Q: The target is a response regulator receiver domain-containing protein from Actinoplanes: MTVNNGTAVDILLVQDDPAEALLLADELVTHKVVNKVQAAYDAPTALAYLNGTSPFGRPGTPDLVLLDVKLPGRDGRVILDRLRTLPAAQEVPVILLTDSPEAERILRQEQLPVQGYVAKPVDFACLMTIVRSIDSLGLQVLKSLDH

The starting minibinder is: MEEFRRFRRRRNGELTRREMLRFLRFLLKDEDFRRELREAFRRRNEERLRRLIRRYVGDGDFSEETIEKAMQLAENFRDLFASPSLDRYLRRRQ

Backbone model:
Amino acid sequence: MTVNNGTAVDILLVQDDPAEALLLADELVTHKVVNKVQAAYDAPTALAYLNGTSPFGRPGTPDLVLLDVKLPGRDGRVILDRLRTLPAAQEVPVILLTDSPEAERILRQEQLPVQGYVAKPVDFACLMTIVRSIDSLGLQVLKSLDH
Amino acid sequence: MEEFRRFRRRRNGELTRREMLRFLRFLLKDEDFRRELREAFRRRNEERLRRLIRRYVGDGDFSEETIEKAMQLAENFRDLFASPSLDRYLRRRQ
Repeated sequence: MTVNNGTAVDILLVQDDPAEALLLADELVTHKVVNKVQAAYDAPTALAYLNGTSPFGRPGTPDLVLLDVKLPGRDGRVILDRLRTLPAAQEVPVILLTDSPEAERILRQEQLPVQGYVAKPVDFACLMTIVRSIDSLGLQVLKSLDH
Repeated sequence: MEEFRRFRRRRNGELTRREMLRFLRFLLKDEDFRRELREAFRRRNEERLRRLIRRYVGDGDFSEETIEKAMQLAENFRDLFASPSLDRYLRRRQ
């Protein structure tokens, strides 16, 4: 995680499988779009990062949240609800990671306040298409990929 | 270690994404491995990190390319391997 060009995005990845998180982070960082990836492996940890409570010390400020809907012990929806009630984070775009294209289609019917859905295993081209379409991120991504 | 050895024997020198996930899941669940990995990172000791990974893949069915990829991942993403978030998560599951 040594690249920081000032226009890249910080990602909070909420995913209960550290191995999957590692491989996704590796793919993300090989693209100039991503500055760093912070992983959280359960809902309490993700919320502690956003709130700045132990062990983090200060509130995290991600540009994008990748949220796996299938977290053990808690629905990823709990995190989504809390994000939308946190003043510093309520505008942060969220992309849901789903178990399959079929699960994605079902979740779309729920009209959740998210900016996109990507079925696992994550297709990076699909993810970047969604990221480029997000107003708060689109200009950052174009500048990072330069041209 | 018996599950690790069975997994290793079925690998004929090639590694798919699914097999890499199984391998990483096994390594990341091993408390001794994680402790030694953190110590290798603290000391910035690349050779110790390589020896550690080789010890856990050990006896044979993984190619040198597989070991190098695991090394690359461990070095590039030490925060994911050694973060307080991962330690807390794994302790809660015990």

All structures and changes in binding here are computed, not measured.

Is binding preserved when the binder takes Met20 to Trp, Leu28 to Thr and Lys69 to Tyr?

A: No, predicted binding falls sharply. In the parent sequence, Met20 rests on the target's Leu23, Leu28 on its Pro18 and Ala19, and Lys69 pairs with its Asp26. The mutant has no reliable placement, so the cause is unclear.

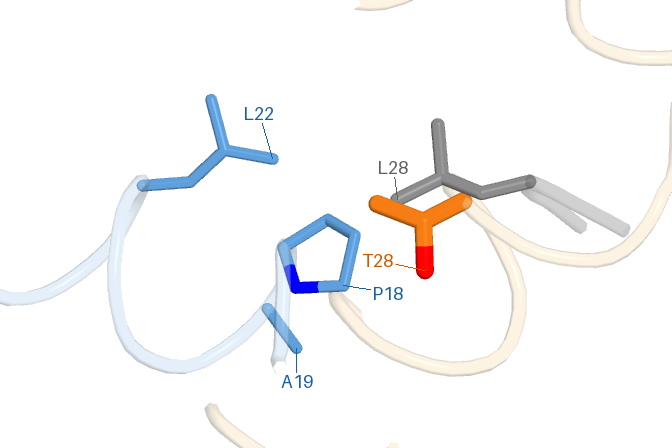
Leu28 to Thr near target Pro18, Ala19 and Leu22, with the old side chain gray, the new orange and the target's residues blue. Here and below, any dashes link polar atoms that lie close in one sampled model; the text goes by what most predictions agree on, which may be fewer bonds.

Q: Is binding better after Asn76 to Ile and Leu86 to Tyr?

A: It is predicted to be far worse, with no dependable pose. Asn76 has no stable contact to lose, but Leu86 lies against the target's Pro18 and Tyr41, where a larger ring may fit poorly.

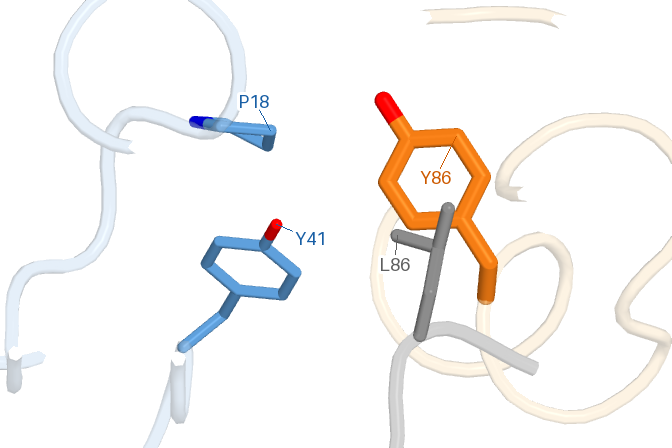
Leu86 to Tyr beside target Pro18 and Tyr41.

Q: Does Arg25 to Val with Arg88 to Asp bind worse than the parent sequence?

A: Yes, worse in the prediction, and its position is uncertain. Valine cannot keep Arg25's salt bridges to the target's Asp17 and Glu20. Arg88 only grazes target Pro55, though both swaps remove positive charge near an acidic surface.

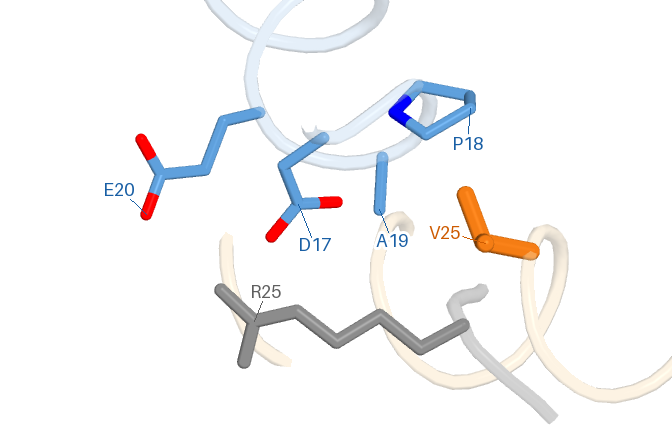
Arg25 to Val, overlaid on the earlier pose, with target Asp17, Pro18, Ala19 and Glu20.

Q: Characterise the outcome of Leu28 to Ala, Phe77 to Asn and Arg88 to Ile.

A: Predicted binding is about unchanged. Ala28 loses the target's Pro18 and Ala19, while Ile88 settles on its Pro55. Asn77 covers less of the target helix than phenylalanine but hydrogen-bonds to its Asp26, so gains may offset losses.

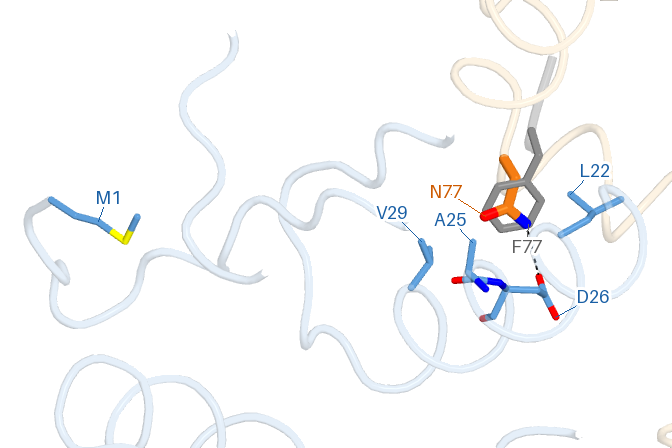
Phe77 to Asn near target Leu22, Ala25, Asp26 and Val29.

Q: Does binding survive Val57 to Ser, Gly58 to Ala and Leu80 to Phe?

A: It is predicted to improve, and this mutant becomes the parent sequence. Loop positions 57 and 58 make no lasting target contact. Leu80 touches the target's Leu22 and Ala39, whereas Phe80 spans its Pro18 and Leu22. The ring plausibly fills that hydrophobic patch better, though the loop swaps may contribute.

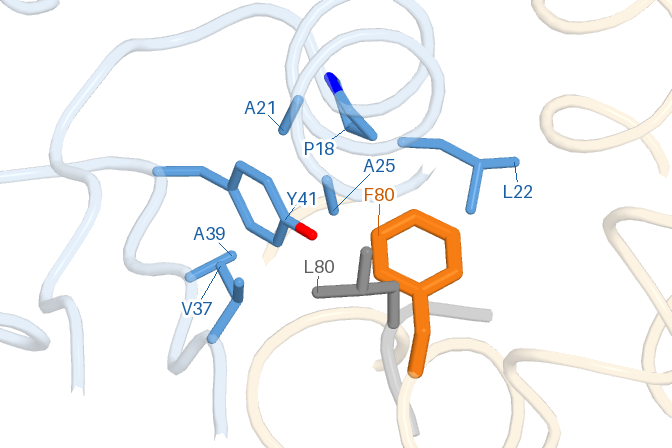
Leu80 to Phe among target Pro18, Leu22 and Ala39.

Q: Do Leu24 to His, Leu86 to Lys and Tyr89 to Leu improve binding?

A: No, it is expected to be much weaker, with no trustworthy pose. Polar groups replace Leu24, on the target's Ala19, Leu22 and Leu23, and Leu86, on its Pro18 and Tyr41. Leucine also cannot make Tyr89's hydrogen bond to the backbone of target Asp16. Any of these could matter.

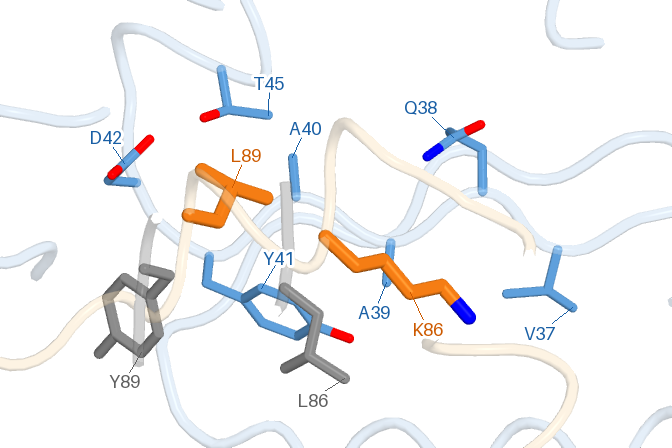
Tyr89 to Leu and Leu86 to Lys, overlaid on the earlier pose, near target Ala39, Tyr41 and Asp42.

Q: Is the mutant with Met20 to Arg, Leu24 to Met and Phe80 to Val worse?

A: Yes, modelled binding declines. Positions 20 and 24 keep their partners, but the smaller Val80 holds only the target's Leu22, losing Pro18. The binder shifts, and Lys69 loses its salt bridge to target Asp26.

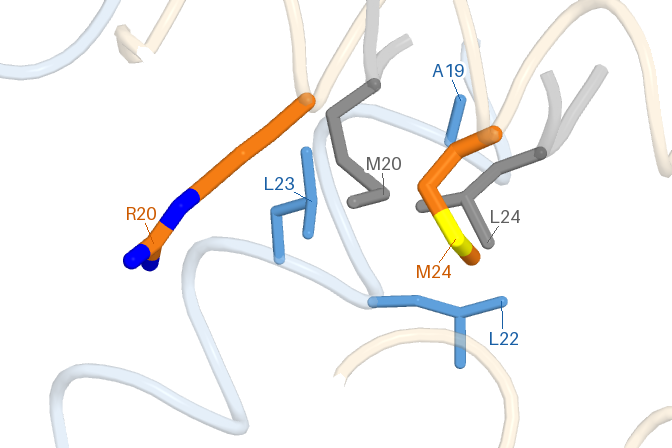
Leu24 to Met and Met20 to Arg against target Ala19, Leu22 and Leu23.

Q: What comes of Leu73 to Tyr and Leu86 to Lys?

A: A large predicted loss. The pose moves, and Tyr73 trades the target's Leu22 for Leu23 while staying on Asp26. Lys86 leaves the target's Pro18 and Tyr41, suggesting that a charge suits this patch poorly.

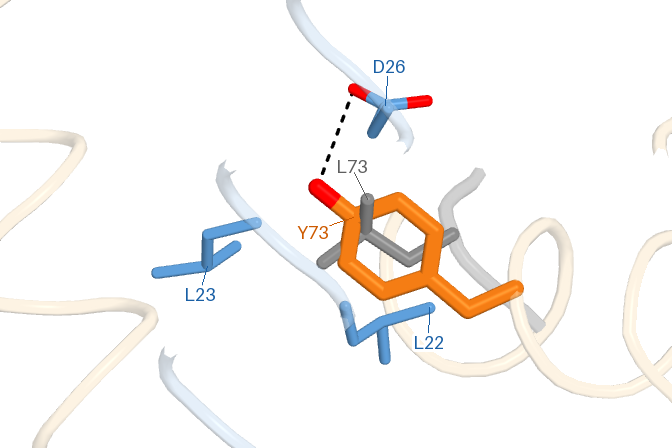
Leu73 to Tyr beside target Leu22, Leu23 and Asp26.

Q: Is binding preserved with Arg25 to Val and Phe77 to His?

A: Preserved and improved, by prediction, giving a new parent sequence. Val25 exchanges salt bridges for nonpolar contact with the target's Pro18, Ala19 and Leu22. His77 covers less surface than phenylalanine but hydrogen-bonds to target Asp26, which also pairs with binder Arg17 as the pose shifts. Val25 appeared in an earlier setback, so its value probably depends on the accompanying swaps.

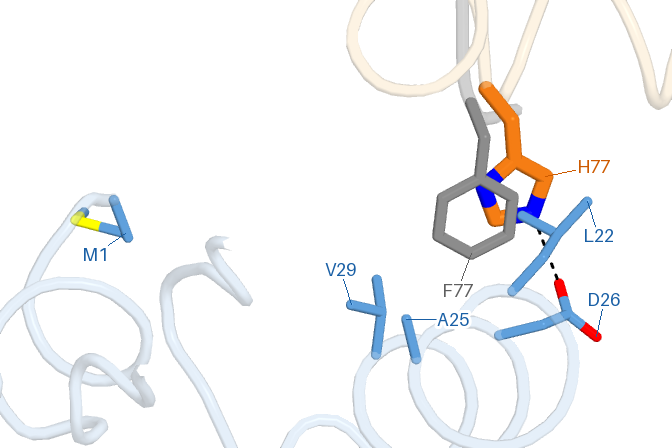
Phe77 to His near target Leu22, Ala25, Asp26 and Val29.

Q: Is binding better after Arg18 to Phe and Arg92 to Phe, or not?

A: It is predicted to be worse. Phe18 spreads over the target's Ala19, Glu20 and Leu23 but loses the salt bridge to its Glu27. Phe92 gives up the one to target Asp42. Extra nonpolar contact apparently does not repay the lost charge pairs.

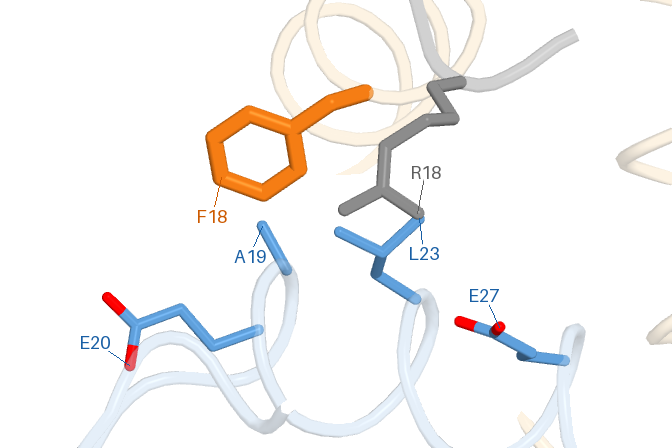
Arg18 to Phe with target Ala19, Glu20, Leu23 and Glu27.

Q: Do Arg17 to His, Leu21 to Arg and Arg22 to Val weaken binding?

A: Yes, greatly, in the prediction. Arg21 takes over the salt bridge to target Asp26, which His17 only brushes, but loses leucine's contact with target Leu22. Val22 no longer reaches target Leu23. Relocating the charge seems to cost hydrophobic packing.

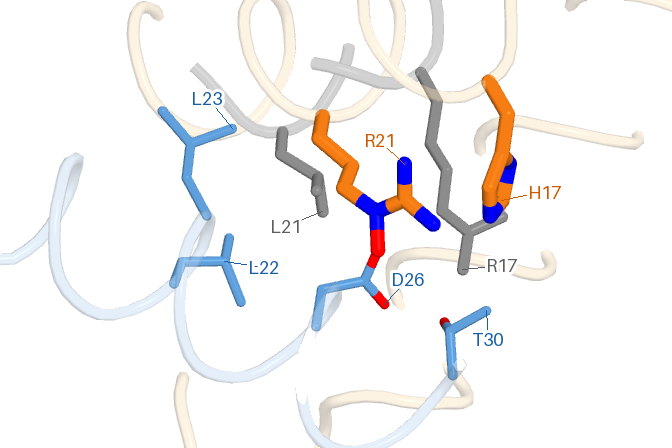
Leu21 to Arg and Arg17 to His near target Leu22, Leu23 and Asp26.

Q: Characterise Arg18 to Ala, Val25 to Trp and Tyr89 to Leu.

A: Predicted binding is severely impaired. Ala18 loses the salt bridge to target Glu27 and scarcely reaches Leu23. Trp25 keeps the target's Pro18 and Ala19 but not Leu22, perhaps being too bulky. Leu89 retains tyrosine's partners, target Pro18 and Tyr41.

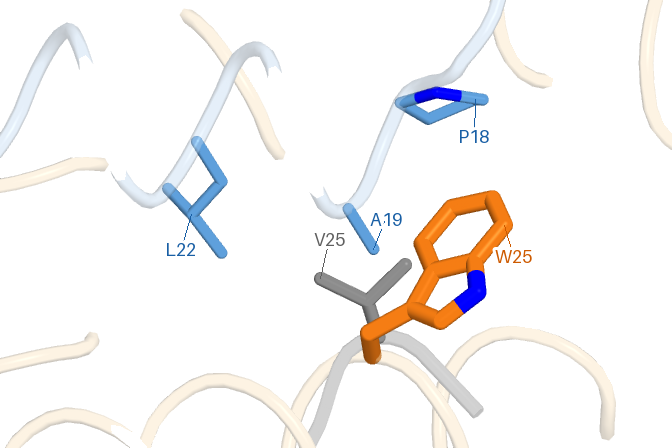
Val25 to Trp over target Pro18, Ala19 and Leu22.

Q: Does binding hold with Leu86 to Tyr, Arg88 to Tyr and Arg92 to Leu?

A: No, computed binding is reduced. Tyr86 stays on the target's Pro18 and Tyr41. Tyr88 touches more surface but loses arginine's hydrogen bonds to target Thr45 and the Ser54 backbone. Leu92 trades the salt bridge with target Asp42 for contact with Pro44. These polar links may be worth more than the packing.

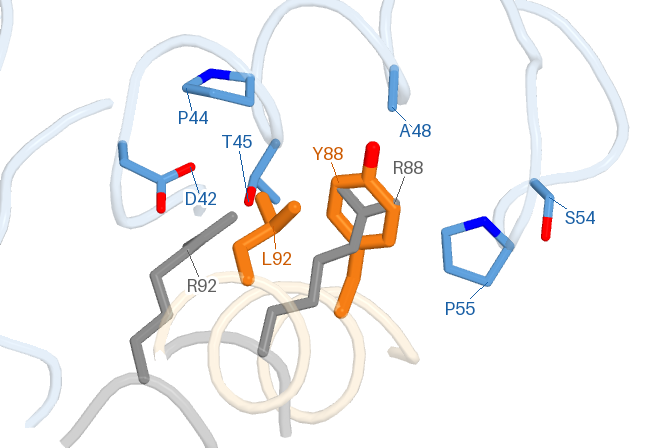
Arg88 to Tyr and Arg92 to Leu near target Asp42, Pro44, Thr45 and Ser54.

Q: Is binding better after Asp32 to Glu, Glu47 to Arg and Asn76 to Leu?

A: Better, the prediction says, and this becomes the parent sequence. Helical positions 32 and 47 have no consistent target contact, and Leu76 only skims the target's Asp26 and Val29. The contacts do not explain the gain, though leucine's greater helix preference might help.

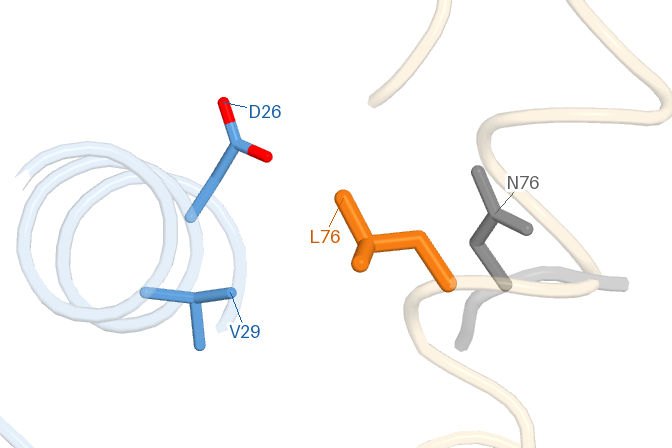
Asn76 to Leu near target Asp26 and Val29.

Q: Is Glu75 to Met with Ser85 to Ala worse than the parent sequence?

A: No, they are predicted to be comparable. Position 75 stays off the interface. Ala85 still touches the target's Tyr41 but drops serine's hydrogen bonds to its Gln38 and Ala39 backbone.

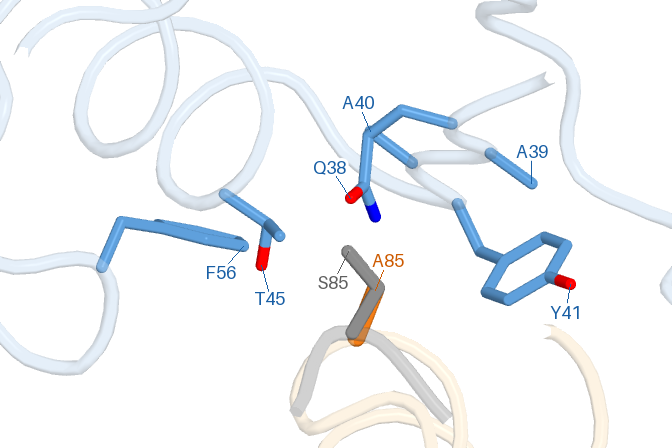
Ser85 to Ala beside target Gln38, Ala39 and Tyr41.

Q: How does Arg22 to Met with Ser85 to Ala fare?

A: Modelled binding is about the same. Met22 loses the salt bridge to target Glu20 and the contact with Leu23, and Ala85 again forgoes its hydrogen bonds. These links appear dispensable.

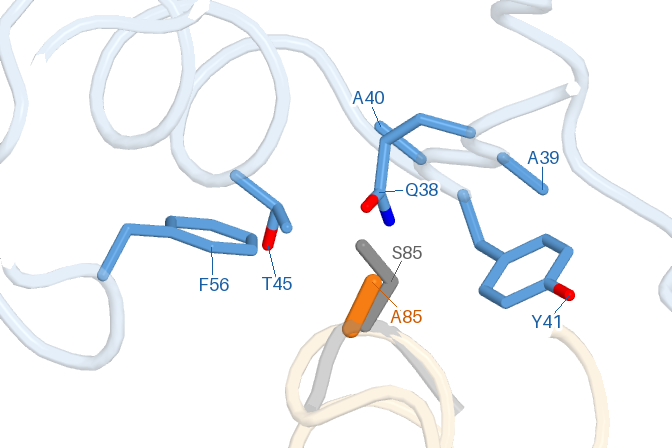
Ser85 to Ala with target Gln38, Ala39 and Tyr41.

Q: Is binding preserved after Ala70 to Met and Ser83 to Asp?

A: Yes, essentially preserved in the prediction. Met70 gains no stable contact. Asp83, in a loop, adds a hydrogen bond to target Gln38, while binder Ser85 and Arg88 slip off target Tyr41 and Thr45. The parent sequence stays.

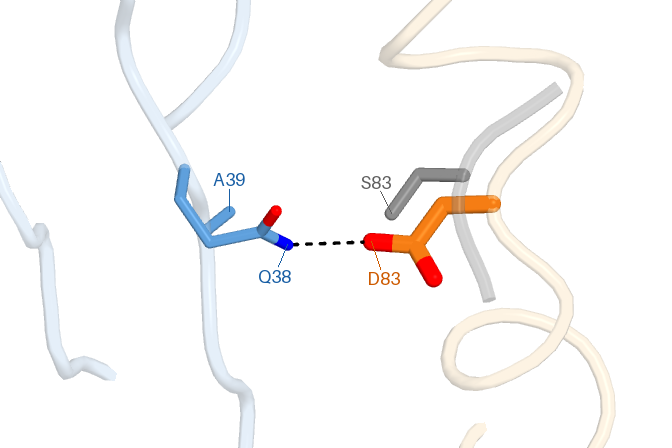
Ser83 to Asp near target Gln38 and Ala39.

Q: Which design is best overall?

A: It carries Ser57, Ala58 and Phe80, then Val25 and His77, then Glu32, Arg47 and Leu76. It is predicted to bind far better than the start, with a confidently modelled interface: MEEFRRFRRRRNGELTRREMLRFLVFLLKDEEFRRELREAFRRRNERRLRRLIRRYSADGDFSEETIEKAMQLAELHRDFFASPSLDRYLRRRQ

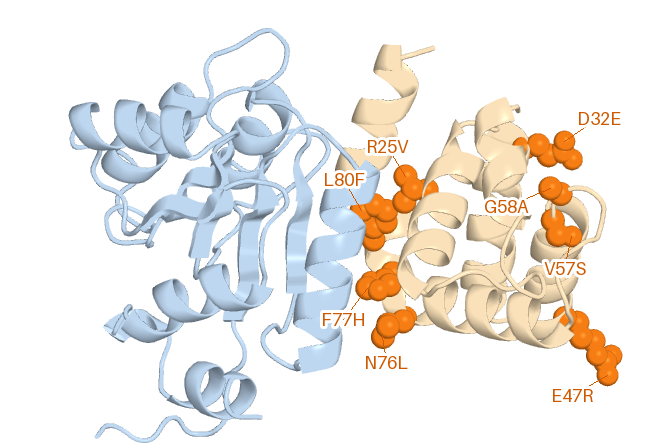
The final complex, with the target pale blue, the binder pale orange and side chains changed from the start as orange spheres.

Q: What does this target want from a binder?

A: The predictions favor hydrophobic cover for the target's Pro18, Ala19, Leu22, Leu23 and Tyr41. The binder supplies it with Leu21, a compact Val25, Leu86 and the aromatic Phe80, Phe81 and Tyr89. Around that core they favor partners for the target's acids: Arg17 and the hydrogen-bonding His77 for Asp26, and Arg92 for Asp42. Arg18 also looks worth keeping, while Arg22 and Ser85 tolerate change.

Because the swaps come in groups, each warning is an inference. The predictions disfavor charges at binder positions 21 and 86, extra bulk at 25 or 86, smaller side chains at 80 or 89, and trading Arg18 or Arg92 for nonpolar residues.